The target is Actin-related protein 2/3 complex subunit 3 from Metakinetoplastina: MHSRWNGYEESSLLGCGVYPLRRTSRLTPPGPAPRMDEMIEEGEEEPQDIVDEAFYFFKPHMFFRNFPIKGAGDRVILYLTMYLHECLKKIVQLKREEAHSVLLNYATMPFASPGEKDFPFNAFFPAGNEEEQEKWREYAKQLRLEANARLIEKVFLFPEKDGTGNKFWMAFAKRPFLASS

The starting binder is a nanobody, numbered sequentially along its chain: EVQLVESGGGLVRAGGSLRLSCAASLRSPSLRIIKMGWFRQDPGKEREFVAAIRWSDGSTSYPDSVKGRFTISKDNARNAVYLQMNNLKPEDTAVYYCAVTYKDDSIKQVYFYWGQGTQVTVSS

The predicted pose of the binder on its target:
């Protein structure tokens, strides 16, 4: 399974393709990813973006634990798969409002970029200079905040009786992500 | 897959005109264009919408900042759009990006993509 976005390599940051994002969160800041919302009129079908694709691939990637990389889109999918898994682990037993707050903090706290010691996928991502790393963090923050909003909506659309997240989504919190995690 | 190729950027004095072109290459017969348009971006700022044209009926859309000065048009045979920019001002200086929404009929999904951009510089 490979990203449709692998064919669009005209703009990248540290091996990740920089792709347009649809706006689902008012919290997503400006950054490298362009926004598409002003071209899309009310009543028109909204385009799919790389974050939507990461959700589409999330379950098969967690089940098969196979993440072959053919291009810059697959790197974004790999990163977002890890991010979504970490998000699910952080919202176990939380209701929607607490989950939103916890994930907002997680998305915006400092995090490693490719090339830094704590980045989990250095073997698959090119390293860069400090300027490239800062731009990549700006882009990753856009991705993380969009992913937060969509994950919260999916997990709490059909919550458990006690208001905690949907059990089919939350079951992935217990699964390992890559053998080393 | 869709490829976008922009051209026509350059340096021009305030009050001048430029015409941007963008051609779309559709790499599969299942793809069809829904809309094409233009955005622009200054360094460090968010991309700003400039113009769009719907492929089916040719209807156009512009923000107030460019209405009356910029005109978008299309050529169906070439899968191309053009942005005629008149009475250019220094604040129009930006990288101009062609954009497309297209549908893949094989999977019934709409996608959005941007080109690499072309620089427009308006000197005072």
């Amino acid at each position: 399974m490979h990203s449709r976005w692998n064919g669009y390599e005209e703009s990248s940051l540290l091996g990740c393709g920089v792709y347009p994002l649809r706006r689902t969160s008012r919290l997503t800041p400006p950054g490298p990813a362009p926004r598409m919302d002003e071209m899309i009129e009310e009543g028109e079908e909204e385009p799919q973006d790389i974050v939507d694709e990461a959700f589409y691939f999330f379950k098969p990637h967690m089940f098969f634990r196979n993440f072959p990389i053919k291009g810059a889109g697959d790197r974004v999918i790999l990163y977002l798969t890890m991010y979504l898994h970490e998000c699910l682990k952080k919202i176990v037993q939380l209701k929607r409002e607490e989950a939103h707050s916890v994930l907002l903090n997680y998305a915006t706290m400092p995090f490693a970029s490719p090339g830094e010691k704590d980045f989990p996928f250095n073997a698959f991502f090119p390293a860069g200079n400090e300027e490239e790393q800062e731009k990549w963090r700006e882009y990753a923050k856009q991705l993380r905040l969009e992913a937060n909003a969509r994950l919260i909506e999916k997990v709490f659309l059909f919550p458990e009786k006690d208001g905690t997240g949907n059990k089919f989504w939350m079951a992935f919190a217990k699964r390992p992500f890559l053998a080393s995690s | 897959e869709v490829q976008l190729v922009e051209s026509g950027g350059g340096l021009v004095r305030a009050g001048g005109s430029l015409r941007l072109s963008c051609a779309a290459s559709l790499r599969s017969p299942s793809l069809r264009i829904i809309k094409m348009g233009w955005f622009r971006q200054d360094p460090g700022k968010e991309r700003e919408f400039v113009a769009a044209i719907r492929w089916s009926d040719g209807s156009t859309s512009y923000p107030d900042s460019v209405k009356g000065r910029f005109t978008i048009s299309k050529d169906n045979a070439r899968n191309a759009v053009y942005l005629q920019m008149n009475n250019l001002k220094p604040e129009d200086t930006a990288v101009y990006y062609c954009a497309v929404t297209y549908k893949d009929d094989s999977i019934k999904q709409v996608y959005f993509y941007w080109g690499q951009g072309t620089q427009v510089t308006v000197s005072s």

All structures and binding effects here are computed, not measured.

What happens when the binder takes p.Gly37Tyr in CDR1 with p.Ala99Gly, p.Tyr111Asn and p.Tyr113Ala in CDR3? The set is predicted to be very harmful, and no reliable complex emerges. Gly37 and Ala99 only graze the target's Met39. Tyr111 rests against the target's Arg4 and Gln48, while Tyr113 covers its Trp5 and Tyr8 and hydrogen-bonds to Glu10. Lost aromatic surface or crowding at position 37 could be responsible. The starting sequence remains the working design.

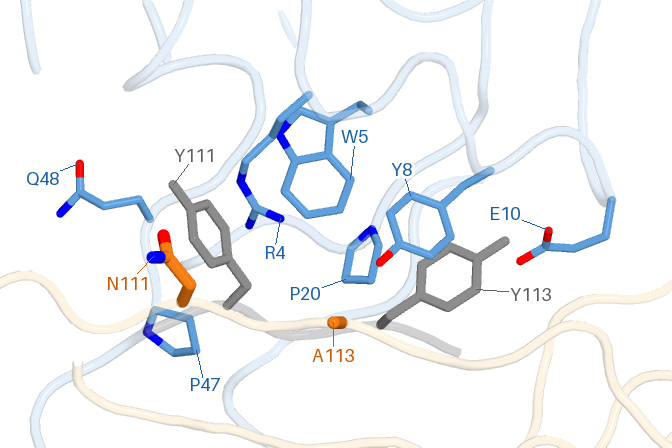
The p.Tyr111Asn and p.Tyr113Ala mutations near target Arg4, Trp5, Tyr8, Glu10 and Gln48, with old side chains gray, new ones orange and target residues blue. Throughout, dashed lines are the polar contacts of just the one model drawn; some don't hold up in repeat predictions, and the text doesn't count them.

How does the binder fare with p.Ser30Asp and p.Leu31Asp in CDR1, plus p.Gln109Arg and p.Tyr111Thr in CDR3? This variant is superior by the score and becomes the working design. Neither aspartate holds a steady contact, Arg109 lies against the target's Gln48 as glutamine did, and Thr111 only brushes its Arg4 and Pro47. The pose shifts, however. Binder Arg32 gains a salt bridge to target Glu44, and binder Ile34 settles against Glu41 and Glu44, while binder Val2 and Lys35 give up polar contacts. The new seating may explain the gain, but no single mutation can claim it.

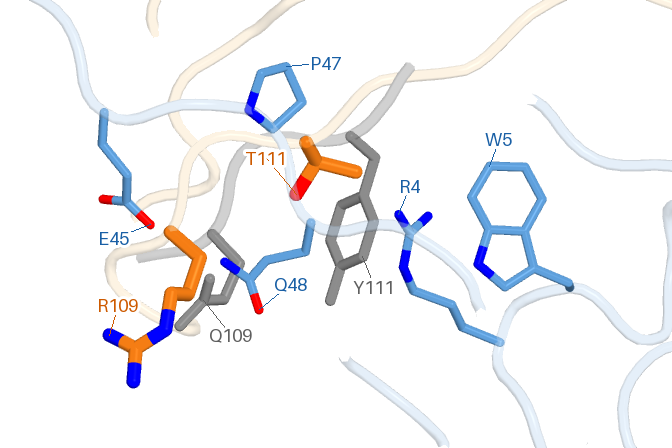
The p.Tyr111Thr and p.Gln109Arg mutations with target Arg4, Pro47 and Gln48.

What does p.Thr101Val do in CDR3? It is predicted to be harmful and is dropped. Threonine hydrogen-bonds to the backbone of target Met39, whereas valine, similar in shape but lacking the hydroxyl, just nestles against Met39 and Pro47. Binder Lys35 recovers earlier bonds, but the new Arg32 and Ile34 contacts disappear. The hydroxyl probably helps hold the shifted pose.

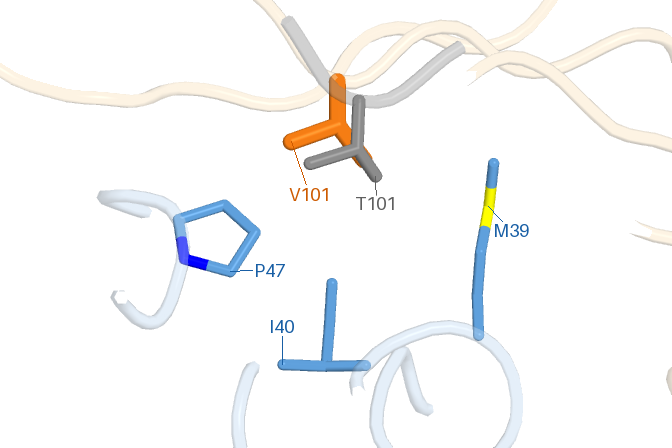
The p.Thr101Val mutation with target Met39, Ile40 and Pro47.

What about p.Ile107Glu and p.Lys108Arg, also in CDR3? The pair is predicted to be helpful, and both join the working design. Position 107 has no steady contact before or after, and position 108 still only skims the target's Glu45. Nearby, binder Val110 gains a backbone hydrogen bond to Glu45, though binder Arg109 now sits near the like-charged target Arg4. The mutated side chains' own contacts do not explain the gain.

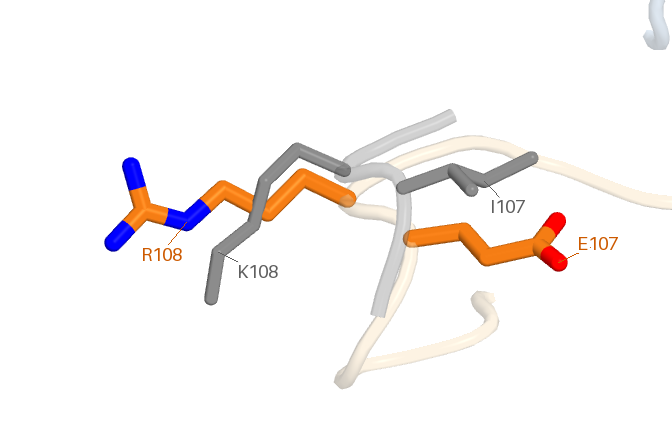
The p.Lys108Arg and p.Ile107Glu mutations, with no target residue near enough to draw.

How do p.Arg109Leu and p.Phe112Tyr work together in CDR3? By the score the variant is far inferior, with no dependable binding mode, so it is discarded. Leucine cannot keep Arg109's side-chain hydrogen bond to the target's Gln48. Phe112 sits among the target's Pro20, Met36, Met39 and Pro47, a greasy pocket where a hydroxyl may fit badly. Either change could be the cause.

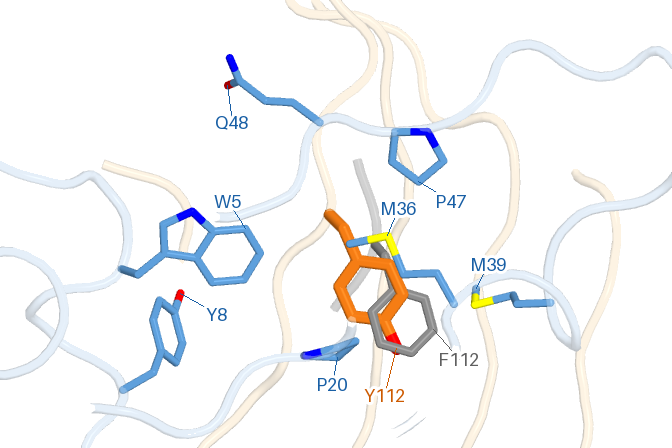
The p.Phe112Tyr mutation with target Pro20, Met36, Met39 and Pro47.

What follows from p.Met36Glu in CDR1 and p.Val110Asp in CDR3? A large loss is predicted, and the complex can no longer be placed with confidence. The binder's Met36 has only glancing contact with target Met39, while Val110 leans on target Glu45 and Pro47. An aspartate there would face a run of glutamates, and a glutamate at 36 may disturb the nanobody's core. Neither is kept.

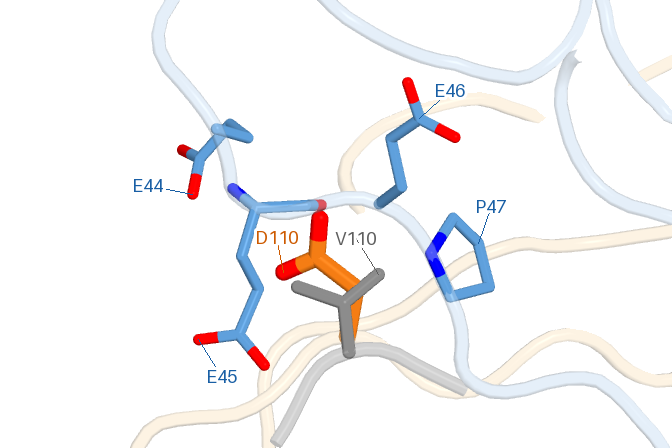
The p.Val110Asp mutation, overlaid on the earlier design's pose, with target Glu44, Glu45, Glu46 and Pro47.

What if CDR3 takes p.Lys103Thr, p.Arg109Leu, p.Thr111Tyr and p.Tyr113Asn at once? The combination is predicted to be very harmful, leaving the binding mode unresolved. It removes the side chains that form a salt bridge to target Glu45 (Lys103), a hydrogen bond to Gln48 (Arg109) and a ring contact with Tyr8 (Tyr113), and restores bulk at 111. Losing two positive charges beside an acidic loop is a plausible cause. The working design stands.

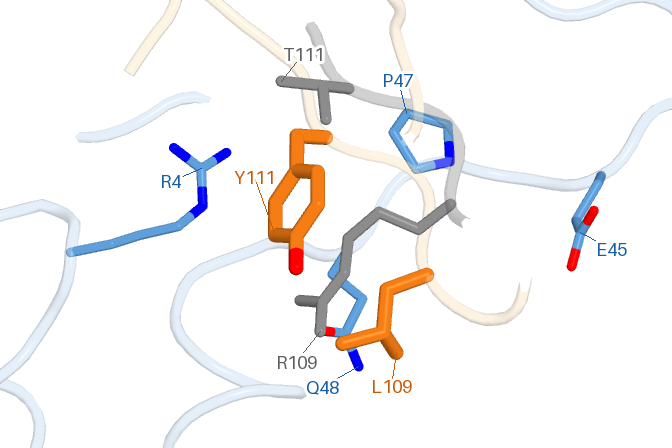
The p.Arg109Leu and p.Thr111Tyr mutations with target Arg4, Glu45, Pro47 and Gln48.

Where does p.Ile34Thr in CDR1 lead alongside p.Ser106Gly, p.Arg109Leu and p.Phe112Leu in CDR3? The result is far inferior by the score, lacks a trustworthy pose and is set aside. Ser106 has no steady contact to lose, but threonine offers the target's Glu41 and Glu44 less surface than Ile34, and leucine may underfill Phe112's pocket. Leu109 has now appeared in three heavy losses, though never alone.

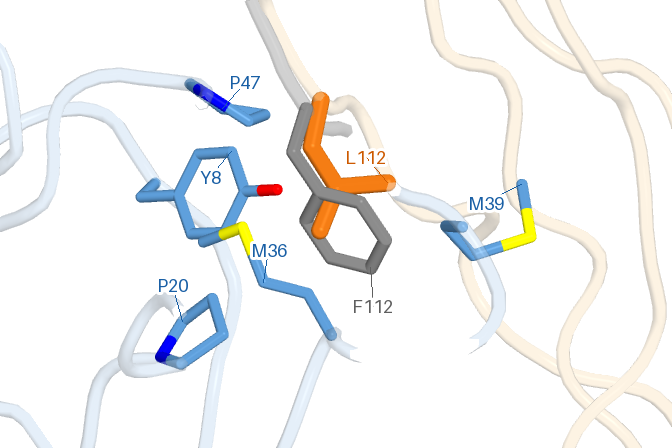
The p.Phe112Leu mutation, overlaid on the earlier design's pose, with target Pro20, Met36, Met39 and Pro47.

How does the binder respond to p.Met36Phe in CDR1 with p.Arg109Gln in CDR3? The pair is predicted to be strongly harmful and is rejected. Phe36 grazes target Met39 just as methionine did. Gln109 stays against target Gln48 without the hydrogen bond, and binder Val110 loses its backbone bond to Glu45. These changes seem modest for so large a drop, so strain from the ring inside the nanobody may contribute.

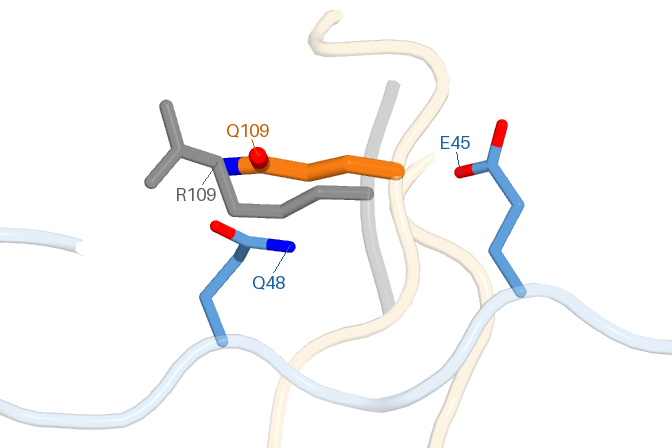
The p.Arg109Gln mutation with target Glu45 and Gln48.

What comes of p.Asp31Ile in CDR1 and p.Thr111Asp in CDR3? The score rates this variant inferior, so it is not carried forward. Position 31 still makes no steady contact, while Asp111 turns a faint touch into a salt bridge with the target's Arg4. Meanwhile binder Lys35 loses contacts with target Ile40 and Glu41, and binder Val110 loses its bond to Glu45. The new charge pair apparently cannot offset a looser hold on the acidic loop.

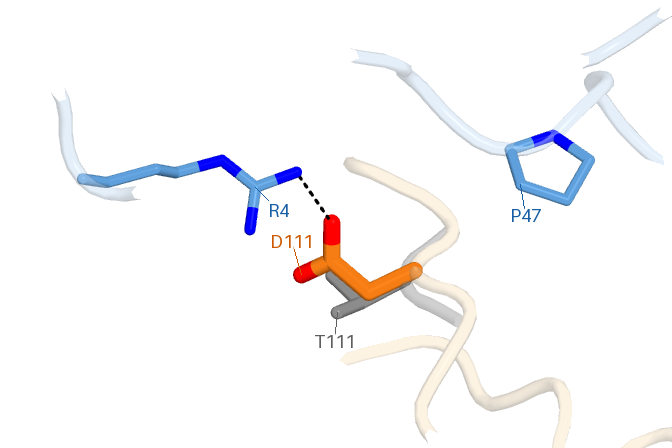
The p.Thr111Asp mutation with target Arg4 and Pro47.

What does p.Phe112Asp do by itself? It is predicted to be very harmful, with no convincing complex, and Phe112 stays. The mutation puts a small charged group in place of the CDR3 ring that fills the pocket between the target's Pro20, Met36, Met39 and Pro47. As a lone change, it is the clearest evidence that this site wants a hydrophobic occupant.

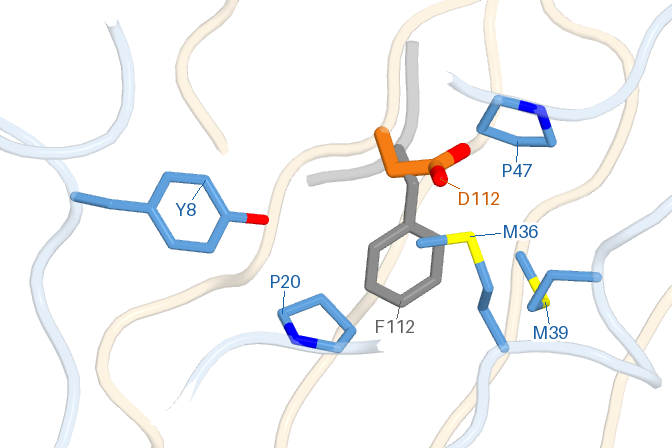
The p.Phe112Asp mutation, overlaid on the earlier design's pose, with target Pro20, Met36, Met39 and Pro47.

And p.Ile34Phe, alone in CDR1? It is superior by the score and enters the working design. Phenylalanine meets the same target residues, Glu41 and Glu44, and its broad face may cover their aliphatic stems better. Binder Lys35 trades its salt bridge with Glu41 for contact with target Ile40, binder Ser61 gains a hydrogen bond to Glu38, and Thr101 reaches Pro47. The benefit may come from this wider settling as much as from the ring.

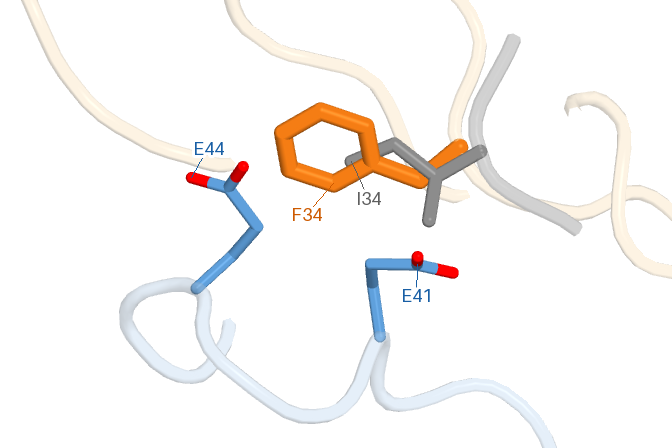
The p.Ile34Phe mutation with target Glu41 and Glu44.

What is the effect of p.Arg109Gln with p.Thr111Asn in CDR3? They are predicted to be harmful and are left behind. Gln109 only brushes the target's Glu45 and Gln48, giving up arginine's hydrogen bond, and Asn111 remains as marginal as threonine. Binder Val110 again loses its bond to Glu45. Arginine's reach seems useful, even near target Arg4, though the two mutations cannot be separated.

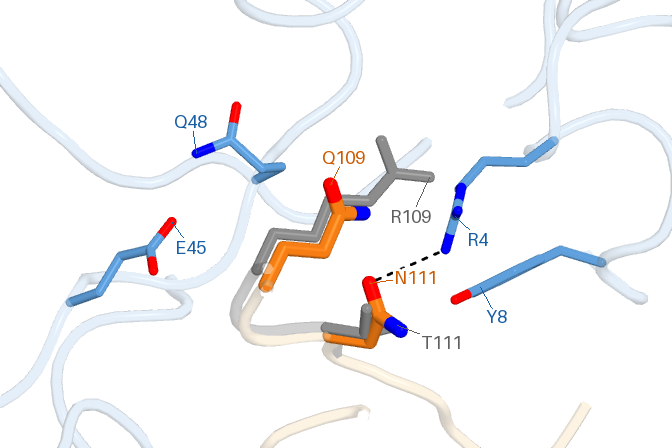
The p.Arg109Gln and p.Thr111Asn mutations with target Arg4, Tyr8, Glu45 and Gln48.

How much does p.Tyr113Ser change, at the end of CDR3? It is predicted to be harmless, scoring about level, and the working design keeps tyrosine. Serine replaces the ring's contact with target Tyr8 by a hydrogen bond to the same residue, perhaps an even exchange. The bond from binder Val110 to Glu45 vanishes here too, so its loss alone is unlikely to explain the earlier declines.

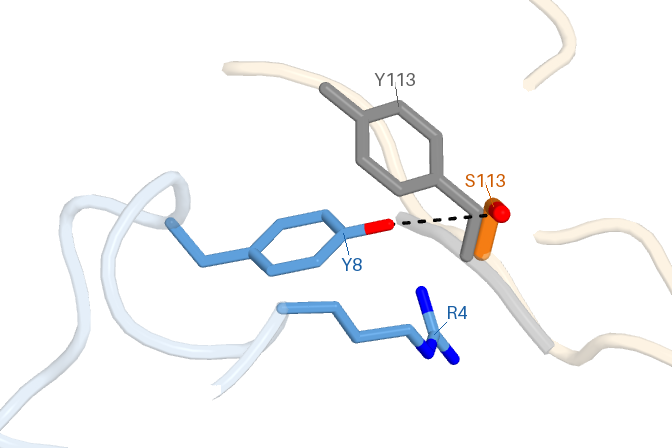
The p.Tyr113Ser mutation with target Arg4 and Tyr8.

What happens with p.Lys35His in CDR1? This variant is far inferior by the score, and its pose is too uncertain to read. Lysine lies along the target's Met39 and Ile40 and hydrogen-bonds to the backbone of Glu38 and Ile40. Histidine is shorter, stiffer and mostly uncharged, so it probably cannot bridge those carbonyls. Lys35 is retained.

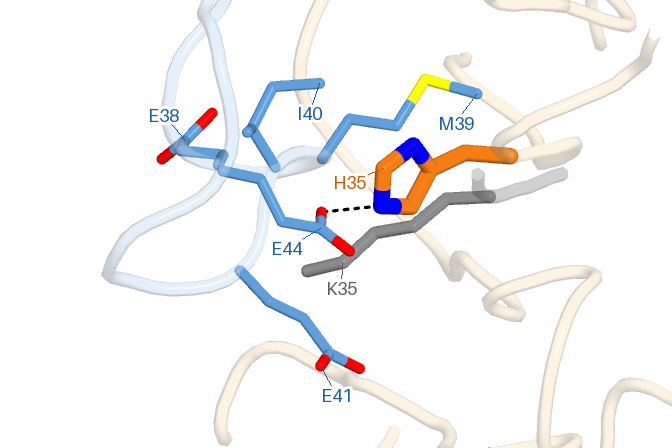
The p.Lys35His mutation with target Glu38, Met39, Ile40, Glu41 and Glu44.

How does p.Val110His play out in CDR3? The prediction is that it is very harmful, so valine stays. Histidine keeps valine's contacts with the target's Glu45, Glu46 and Pro47, and the backbone pairing with Gln48. Yet the pose shifts: binder Phe34 leaves Glu41, and Lys35 swaps its bonds to the Glu38 and Ile40 backbone for one to Met39 and salt bridges to Glu41 and Glu44. The larger side chain may push the binder into a poorer seat.

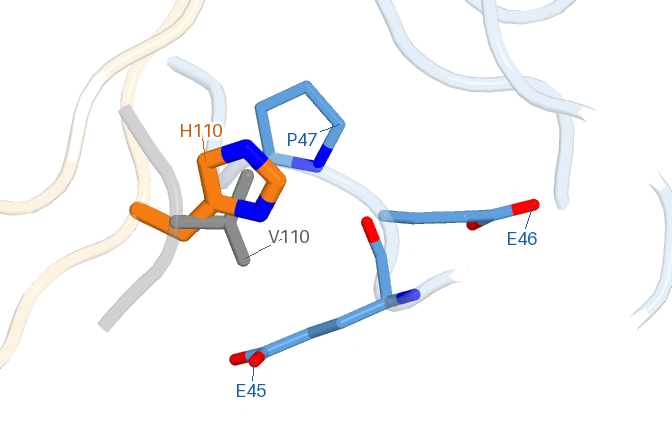
The p.Val110His mutation with target Glu45, Glu46 and Pro47.

What do p.Phe34Ile in CDR1 and p.Arg108Lys, p.Arg109Gln and p.Thr111Asp in CDR3 add up to? They make a far inferior variant by the score, with no credible complex, and none is adopted. The set removes the ring beside target Glu41 and Glu44 and the arginine bonded to Gln48, and alters two residues with only slight contact. Three of these changes reverse mutations from earlier gains, so several costs may be accumulating.

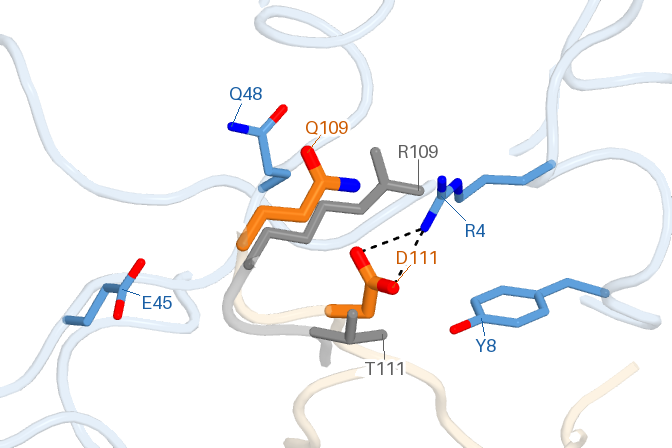
The p.Arg109Gln and p.Thr111Asp mutations with target Arg4, Tyr8, Glu45 and Gln48.

What does p.Ala99Phe do at the base of CDR3? It is predicted to be severely harmful, yields no reliable pose and is dropped. Alanine only just reaches the target's Met39, but light contact need not mean spare room. A ring here probably collides with Met39 or with neighboring binder side chains.

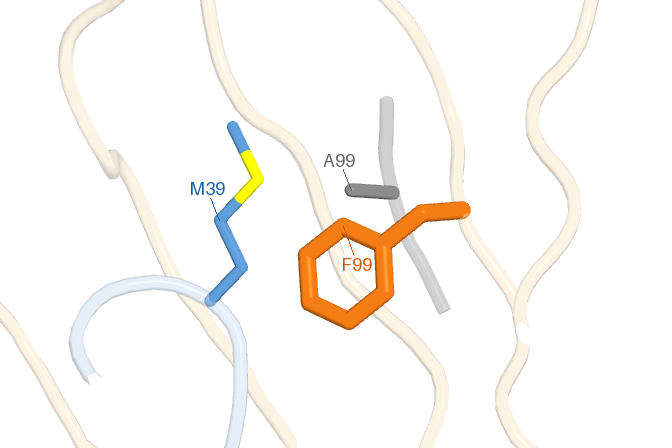
The p.Ala99Phe mutation with target Met39.

The best design overall carries p.Ser30Asp, p.Leu31Asp, p.Ile34Phe, p.Ile107Glu, p.Lys108Arg, p.Gln109Arg and p.Tyr111Thr. It is far superior to the start by the score, and its predicted interface is confident.

Its sequence is: EVQLVESGGGLVRAGGSLRLSCAASLRSPDDRIFKMGWFRQDPGKEREFVAAIRWSDGSTSYPDSVKGRFTISKDNARNAVYLQMNNLKPEDTAVYYCAVTYKDDSERRVTFYWGQGTQVTVSS

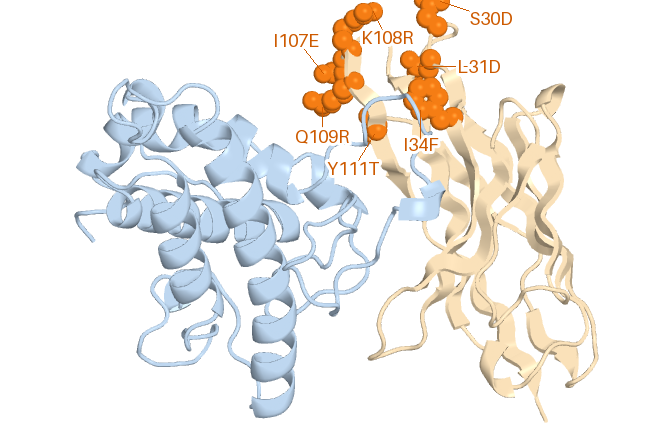
The final complex, with the target pale blue, the binder pale orange and the side chains that differ from the start as orange spheres.

What does this target want from a binder? The predictions favor hydrophobic cover for its prolines and methionines. Binder Phe112 fills the pocket formed by target Pro20, Met36, Met39 and Pro47, supported by the untested framework residues Phe39 and Trp114. Along the target's acidic loop, they favor an aromatic ring at binder position 34, a lysine at 35 and a threonine hydroxyl at 101 to bond with the target's backbone, and a compact valine at 110. Binder Arg54 and Lys103 supply salt bridges to Glu41 and Glu45, and Arg109 bonds to Gln48, though none was tested alone. Position 113 accepts either tyrosine or serine.

The predictions argue against an acid at binder position 112, histidine at 35 or 110, and bulk at 99. Changing the binder's Met36 or replacing Arg109 also looks risky, on evidence from combined mutations only. Extra salt bridges are no guarantee of a better predicted complex, since variants that gain them while losing Lys35's bond to the target's Ile40 backbone come out behind.